# Substitutions at the interface of a nanobody and a MerR family regulator

The target is a MerR family transcriptional regulator from Staphylococcus, possibly a single domain of it: MKKYSIQEVSEMKHISKSKLRYYEKHGLLMNIERNANNQRVYSETDIEIISLIQCLSLLNMPLKKIKYYVEQLNENKAQISDVLEAHLKVLKAEKDIIEMRIDVIEERLHRAKKTI

The starting binder is a nanobody, numbered sequentially along its chain: EVQLVESGGGLVQPGGSLTLSCAASGFKFVFANMAWYRQAPGKKRELVAGINFLGSTIYMDSVKGRFTISRDNAKNSVYLQMNSLRAEDTAVYYCARITPVSLRGGEVYHWGQGTLVTVSS

The predicted pose of the binder on its target:
């Protein structure tokens, strides 16, 4: 299997080397190998997991929850559909809250603009 | 060791249907992006359909509406349902594990051995 340097992964995934180290430090990337010169080497699976982390982060999932789901998927304890359905419920609840806040502001602006 | 084992190829009449299967092993399938490629005699190998780890799909224009790619993570398998087959679909079909880059099919990590599909009247 092909192995990739941190520089190659950084360029490939458009992600800083410091962010890659951060993912490793916080347990989102586990068991990253080192070569004879103590440099990180990434597997094909490591790059696939990085892509998953980036995708879930783009969907506004907190890193702690991303870590949990990556672990569950790796252990075959969850399906991708379960992860996405759960997060869809969270986003819909956030949407409802935002809509309520918008309604409050719109009503107060309406009152403030009345001449009577 | 990574293995991609295709099955379901064969001889079929124009307008007929086939289902190709690909059994995967040696990697964490749930994280992988998968694709079907084909190669007709004397032609370059071309992307037919792709499916990412989220289940999102792409198709080449000539197969849209006729072919369906799907995956089953519990079985570590990817499928290609081919309907309304035409002579131009005659090729060796390859299962592939692809890089998690753009839908245009970046680098292929691993190829299967291929399965022959022949569409003849």
């Amino acid at each position: 299997m092909k192995k990739y340097s941190i520089q190659e992964v950084s360029e490939m995934k458009h992600i800083s080397k410091s962010k890659l180290r951060y993912y490793e430090k916080h347990g989102l990337l586990m068991n990253i190998e080192r070569n004879a010169n103590n440099q990180r080497v990434y597997s094909e699976t490591d790059i696939e997991i990085i892509s998953l982390i980036q995708c879930l982060s783009l969907l506004n999932m907190p890193l702690k929850k991303i870590k949990y789901y990556v672990e569950q998927l790796n252990e075959n304890k969850a399906q991708i559909s379960d992860v996405l359905e759960a997060h869809l419920k969270v986003l819909k609840a956030e949407k409802d809250i935002i809509e309520m806040r918008i309604d409050v502001i719109e009503e107060r602006l309406h009152r403030a603009k009345k001449t009577i | 060791e990574v293995q991609l084992v295709e099955s379901g190829g064969g001889l079929v009449q124009p307008g007929g249907s086939l289902t190709l299967s690909c059994a995967a092993s040696g990697f964490k399938f749930v994280f992988a992006n998968m694709a079907w490629y084909r190669q007709a005699p004397g032609k370059k190998r071309e992307l037919v359909a792709g499916i990412n780890f989220l289940g999102s799909t792409i198709y080449m224009d000539s197969v849209k509406g006729r072919f369906t790619i799907s995956r089953d993570n519990a079985k570590n398998s990817v499928y290609l349902q081919m309907n309304s087959l035409r002579a131009e679909d005659t090729a060796v079909y390859y299962c592939a594990r692809i890089t998690p880059v753009s839908l245009r099919g970046g680098e292929v990590y691993h190829w299967g051995q291929g399965t022959l599909v022949t569409v003849s009247s």

All structures and effects on binding described here are computed by a prediction model, and none is measured in a laboratory.

## CDR1 and the surface around target L73

Round 1 makes V30→F + E107→Y in the binder. V30, in CDR1, rests against target L73, while E107, in CDR3, forms a salt bridge with target K2. The variant ranks lower than the starting design, which stays the parent, the best design so far. No reliable pose emerges, so either the added bulk or the missing charge could be responsible.

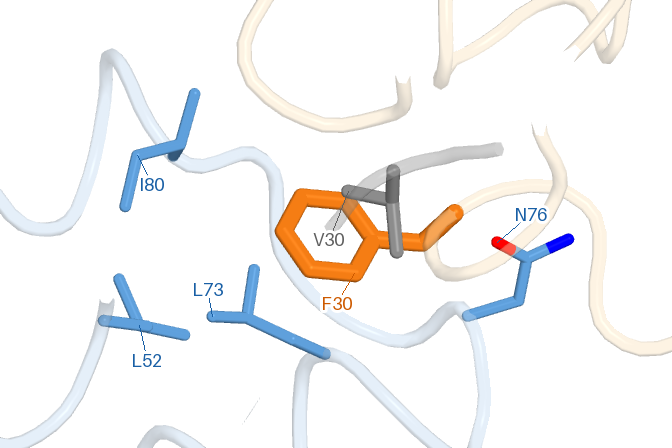
Binder V30→F beside target L52, L73, N76 and I80, with the old side chain gray, the new one orange and target residues blue. In every panel, a dashed line is a polar contact in that particular model; the text goes by what most predictions agree on, which may be fewer bonds.

Round 2 changes the same partners of target L73 and K2 with V30→M + E107→R. Predicted affinity decreases, and the binder's placement is uncertain. Arginine would put a positive charge next to a lysine, so repulsion is plausible, though the methionine may contribute.

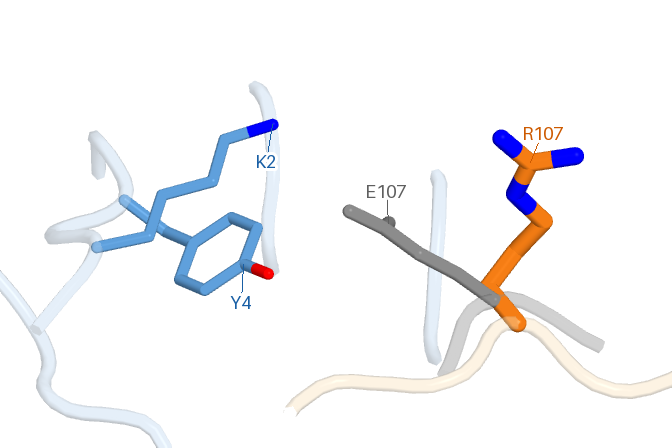
Binder E107→R near target K2 and Y4, with the variant overlaid on the parent's pose.

Round 3 tries V30→N + F31→K. Both old residues touch target L73, and the F31 ring also lies against I49, L52 and N74. The result is a predicted loss, with no dependable structure. Polar and charged side chains are costly to bury, so they probably suit this largely hydrophobic patch poorly.

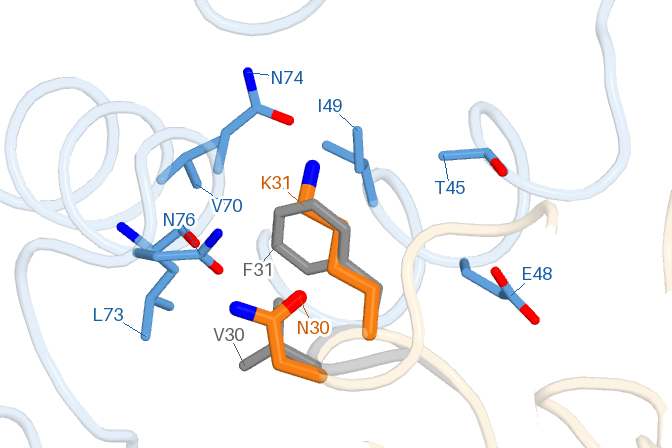
Binder V30→N + F31→K overlaid on the parent's pose, among target residues including I49, V70, L73 and N74.

## CDR3 along the target helix bearing E44 and E48

Round 4 introduces I98→V + P100→S in CDR3. I98 only grazes target E48, whereas P100 sits against target I47, E48 and S51 and makes a backbone hydrogen bond to K13. Predicted affinity increases, and the variant becomes the parent. Neither new residue keeps a consistent contact with the target, and binder E107 loses its salt bridge to target K2. The contacts do not explain the gain, although replacing a rigid proline might let the loop settle differently.

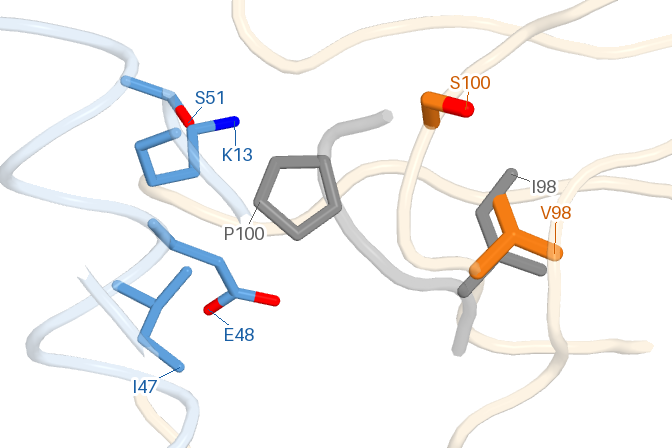
Binder I98→V + P100→S beside target K13, I47, E48 and S51.

Round 5 makes a single CDR3 substitution, Y109→W, at a tyrosine that lies against target E44 in the parent. The predicted gain is large, and W109 is carried forward. The tryptophan hydrogen-bonds to target Y4 and spreads across Y4, E44, I47 and E48. Nearby, binder H110 comes into contact with target E44, while binder R97 gives up a hydrogen bond to target T45. The broad indole probably covers this part of the helix better than tyrosine can, since even glutamates offer a ring some nonpolar surface along their stems.

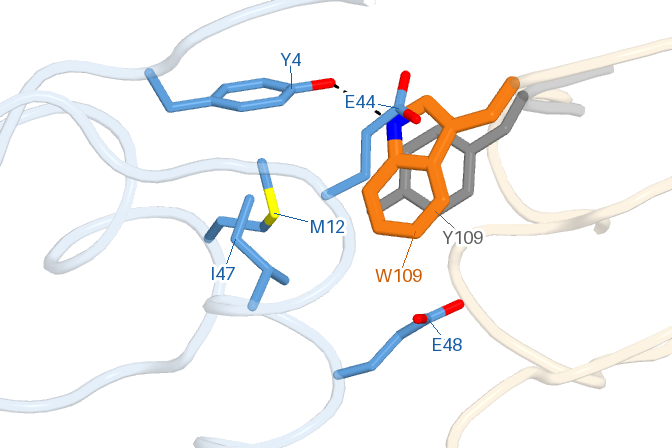
Binder Y109→W among target Y4, M12, E44, I47 and E48.

## The hydrophobic surface facing CDR1 and CDR2

Round 6 combines F31→L + V101→P. F31 nestles among target I49, L52, L73 and N74, while V101, in CDR3, has no lasting target contact. This variant ranks far lower than the parent and cannot be placed with confidence. Leucine may fill the site less well than a flat ring, but proline could also distort CDR3.

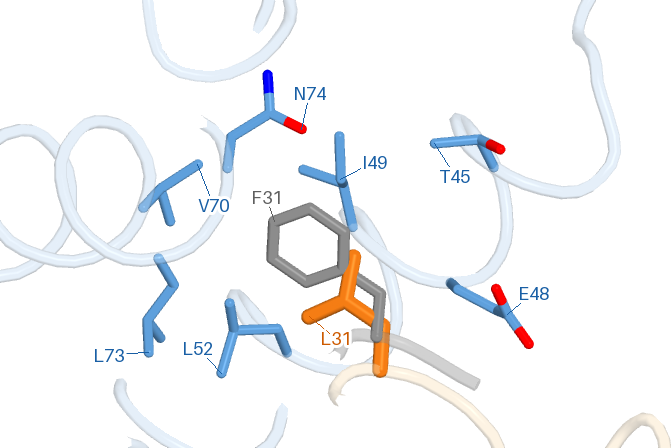
Binder F31→L among target residues including I49, L52, L73 and N74.

Round 7 tests V30→L + L54→M. V30 touches target L73, and L54, in CDR2, touches target C55 and L84. Predicted affinity decreases. L30 keeps target L73 and adds I80, M54 retains the leucine's partners, and binder K28 loses contact with target T45. A longer residue at position 30 may nudge CDR1 out of place, so reaching more of the target need not mean a better fit.

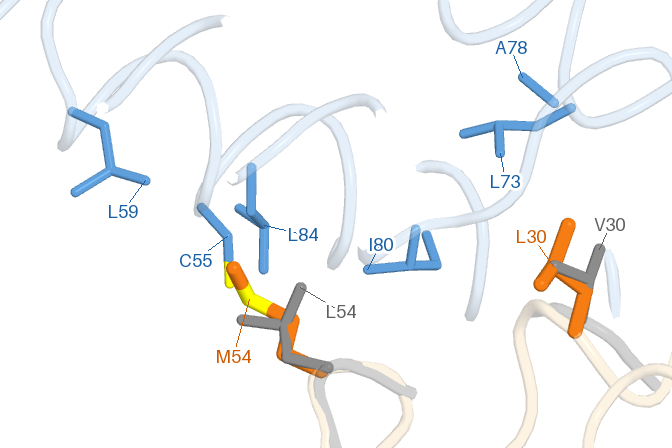
Binder V30→L + L54→M with target C55, L59, L73, A78, I80 and L84.

Round 8 brings in F31→S + E107→F. F31 occupies its site beside target L52 and L73, while E107 only brushes target K2 and Y4 in this parent. A large predicted loss follows, without a trustworthy pose. Tiny, polar serine would leave the hydrophobic site mostly empty, which makes it the likelier cause, though the pair is not separated.

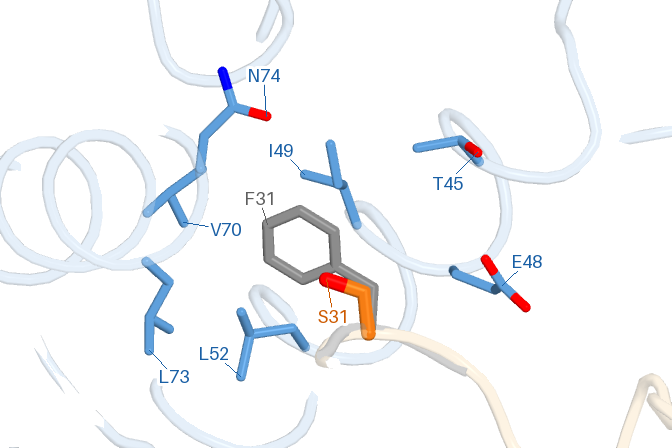
Binder F31→S overlaid on the parent's pose, near target I49, L52, L73 and N74.

Round 9 pairs F31→Y + R97→N, changing both the ring against target I49 and L52 and the CDR3 arginine that forms salt bridges with target E44 and E48. Predicted affinity decreases sharply, and the complex is left poorly defined. Asparagine cannot replace the arginine's charge, and the tyrosine hydroxyl may be hard to accommodate among nonpolar neighbours.

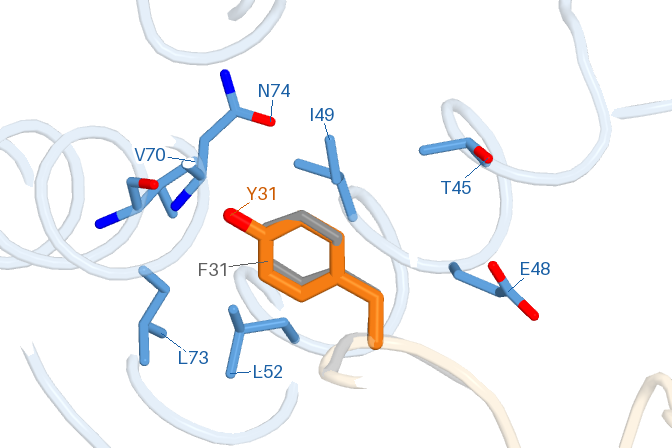
Binder F31→Y superimposed on the parent's pose, with target residues including E48, I49, L52 and L73.

Round 10 alters the same ring and the same partner of target E44 and E48 through F31→N + R97→E. The variant ranks far lower, and its contacts cannot be read reliably. Glutamate would face like charges and asparagine would give up the aromatic packing, so both substitutions plausibly hurt.

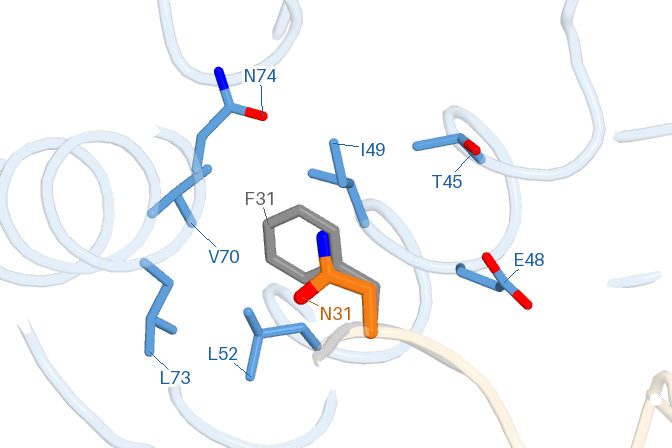
Binder F31→N overlaid on the parent's pose, beside target E48, I49, L52 and L73.

## The flanks of the interface

Round 11 makes N52→D + T99→L, in CDR2 and CDR3 respectively. Neither old residue touches the target consistently. The variant ranks higher and becomes the parent, with both substitutions retained. D52 still has no regular partner, but L99 reaches target M12. Elsewhere, binder F31 adds contact with target E48, and binder E107 hydrogen-bonds to target Y4. Nonpolar contact between leucine and methionine is a reasonable explanation, although an indirect effect of D52 cannot be excluded.

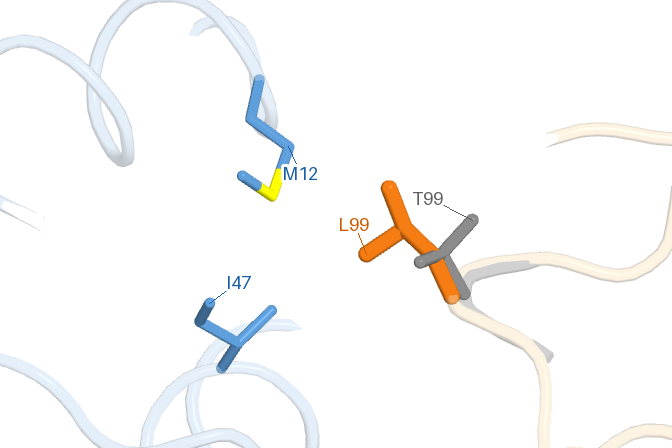
Binder T99→L beside target M12 and I47.

Round 12 applies K28→R + V30→W to CDR1. K28 lies against target T45 and hydrogen-bonds to the backbone of N74, while V30 now touches target I80. The predicted loss is large. R28 keeps the hydrogen bond but leaves target T45 for N74, and W30 spans target L52, L73 and I80. Binder L54 and E107 gain contacts, but binder F31, V2 and H110 no longer lie against target L73, M1 and E44, respectively. The tryptophan may compete with F31 for space and shift the whole binder.

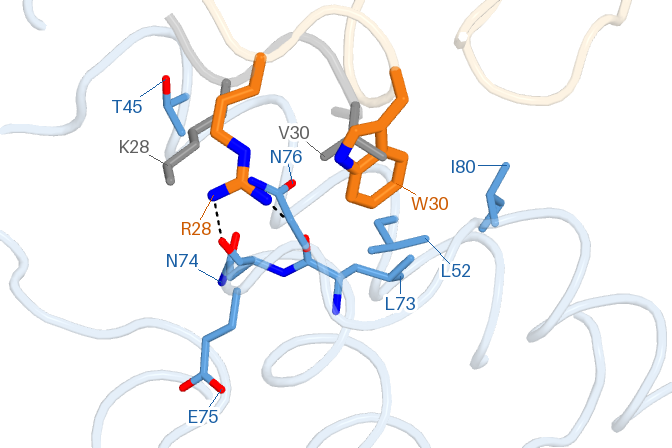
Binder K28→R + V30→W among target residues including T45, L52, L73, N74 and I80.

Round 13 tries V30→I + H110→W. V30 meets target I80, and H110, in CDR3, both rests against target E44 and hydrogen-bonds to it. Predicted affinity decreases. I30 touches target L73 instead of I80, and W110 keeps the hydrogen bond without the close packing. Both positions may have little use for extra bulk.

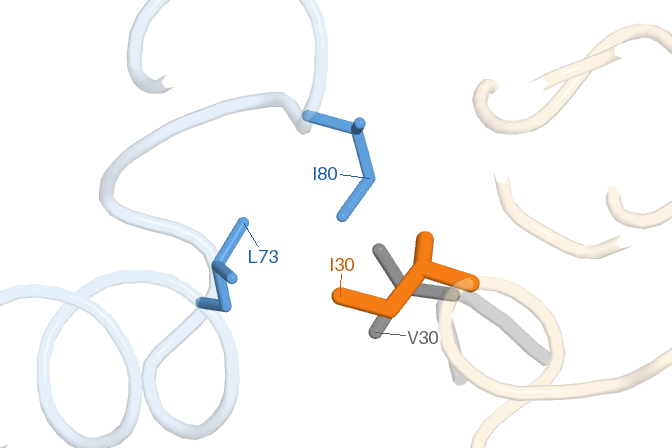
Binder V30→I beside target L73 and I80.

## CDR3 beside target Y4, M12 and I47

Round 14 combines V30→F + W109→Y, replacing the valine against target I80 and the tryptophan that covers target Y4, E44, I47 and E48. The variant ranks far lower, with no well-defined pose. Crowding in CDR1 and a smaller ring in CDR3 could each play a part.

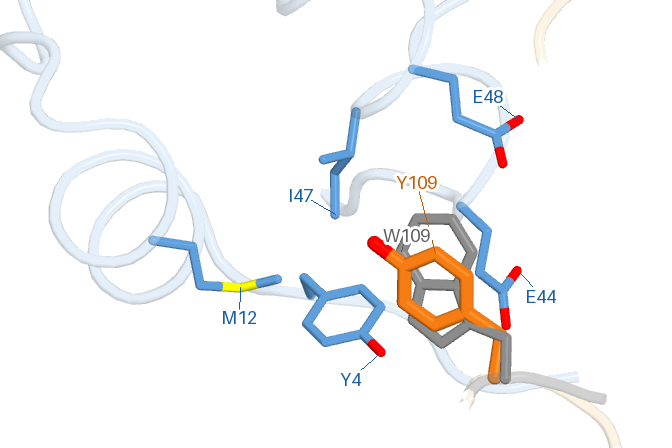
Binder W109→Y, from the paired substitution, with target Y4, M12, E44, I47 and E48.

Round 15 introduces L54→V + L99→Y at leucines that touch target C55 and M12, respectively. The outcome is a predicted loss. V54 leaves target C55 for I80 and L84, while Y99 lies along target M12, K13 and I47 and hydrogen-bonds to the M12 backbone. These contacts give no clear explanation, though losing C55 may outweigh whatever the tyrosine adds.

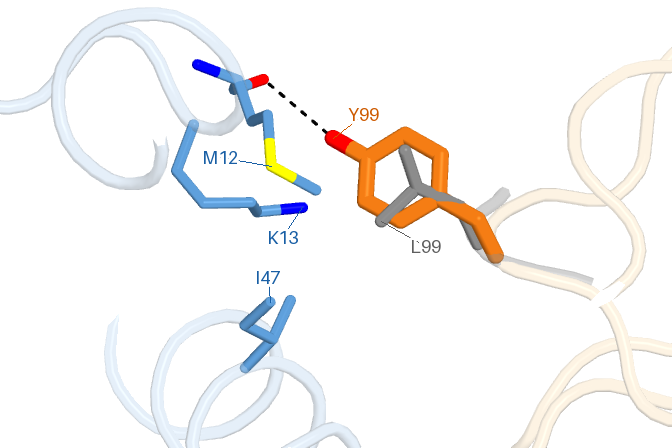
Binder L99→Y beside target M12, K13 and I47.

Round 16 makes W109→Y alone, removing the indole that hydrogen-bonds to target Y4 and covers the neighbouring helix. Predicted affinity decreases. Tyrosine still touches target Y4 and E44, but loses the hydrogen bond and the reach to I47 and E48. The salt bridges from binder R97 to target E44 and from binder E107 to target K2 also disappear, as does binder F31's contact with target E48. Tryptophan therefore seems to support the contacts around it. The steeper loss in round 14 suggests that V30→F carries a cost of its own.

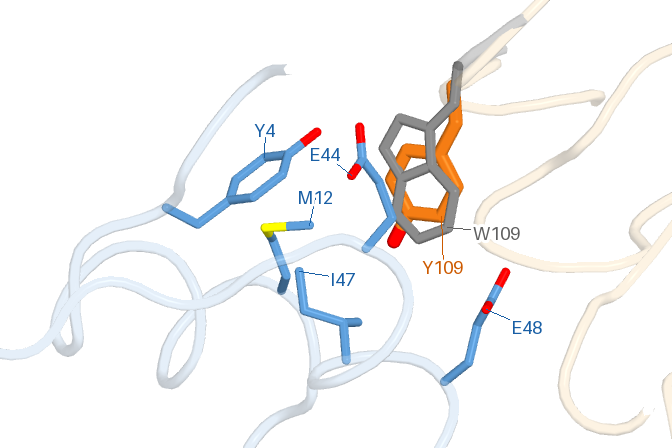
Binder W109→Y as a single substitution, with target Y4, M12, E44, I47 and E48.

## The charged and polar contacts

Round 17 tests K28→Y + R97→K. K28 engages target T45 and the N74 backbone, and R97 pairs with target E44 and E48. Predicted affinity decreases steeply. Y28 stays against T45 but loses the hydrogen bond, while K97 preserves the salt bridges. The missing bond may matter, or lysine may be a poor stand-in for arginine's broad, flat charged group, but the contacts only partly account for so large a drop.

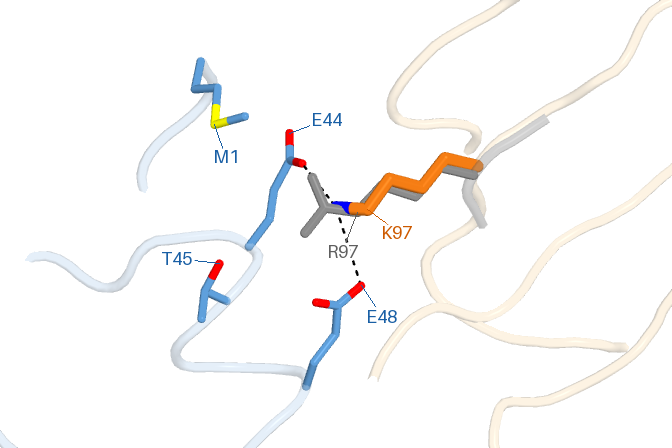
Binder R97→K with target M1, E44, T45 and E48.

Round 18 pairs K28→F + E107→D. Along with the lysine at target T45 and N74, it replaces a glutamate that now forms a salt bridge with target K2 and a hydrogen bond with Y4. The variant ranks far lower, and its position on the target is unresolved. A phenylalanine side chain cannot donate the lysine's hydrogen bond, and the shorter aspartate may not reach the glutamate's partners.

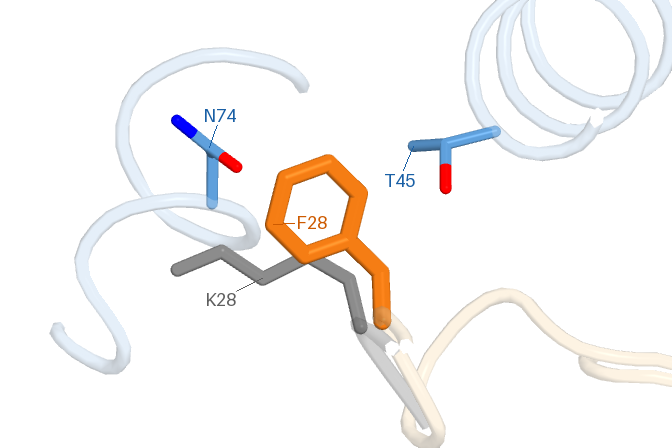
Binder K28→F overlaid on the parent's pose, beside target T45 and N74.

Round 19 makes A32→N + H110→K. A32, in CDR1, has only a glancing contact with target E48, while H110 lies against target E44 and hydrogen-bonds to it. The result is a large predicted loss, with no reliable geometry to inspect. Although lysine complements E44 in charge, it may not reproduce the histidine's fit, or asparagine may crowd the space near E48.

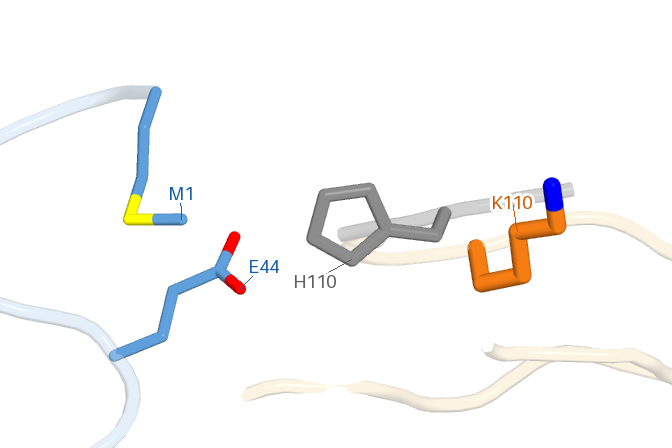
Binder H110→K beside target M1 and E44.

## The interface as a whole

The best design is the parent from round 11, which carries N52→D + I98→V + T99→L + P100→S + Y109→W and ranks far higher than the start: EVQLVESGGGLVQPGGSLTLSCAASGFKFVFANMAWYRQAPGKKRELVAGIDFLGSTIYMDSVKGRFTISRDNAKNSVYLQMNSLRAEDTAVYYCARVLSVSLRGGEVWHWGQGTLVTVSS

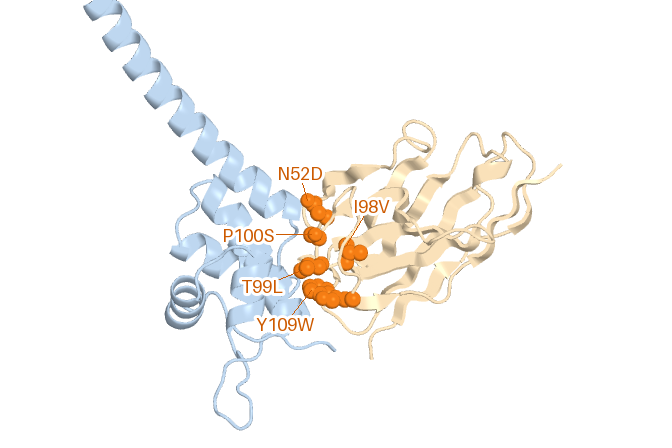
The final complex, with the target pale blue, the binder pale orange and the side chains that differ from the start as orange spheres.

The predictions favor a binder that covers the target helix around E44 and E48 with both aromatic surface and positive charge. The clearest preference, and the only one tested alone, is for tryptophan over tyrosine at binder position 109. Beside it, the favored design keeps R97 against target E44 and E48, H110 against E44, and E107 against K2 and Y4. Leucine at 99 adds nonpolar contact with target M12. Binder D52, V98 and S100 accompany predicted gains without a clear role at the interface.

On the hydrophobic side, the predictions favor phenylalanine at binder position 31, a compact valine at 30, and lysine at 28 to reach the backbone of target N74. Binder L54 and the unvaried F53 cover the area around target C55. The changes to avoid, all judged from paired substitutions, are enlarging position 30, replacing F31, removing or reversing the charge at 97, and putting an aromatic ring at 28. Even swaps that preserve charge appear in variants with large predicted losses, so this target seems to ask for the length and shape of a side chain as well as its charge.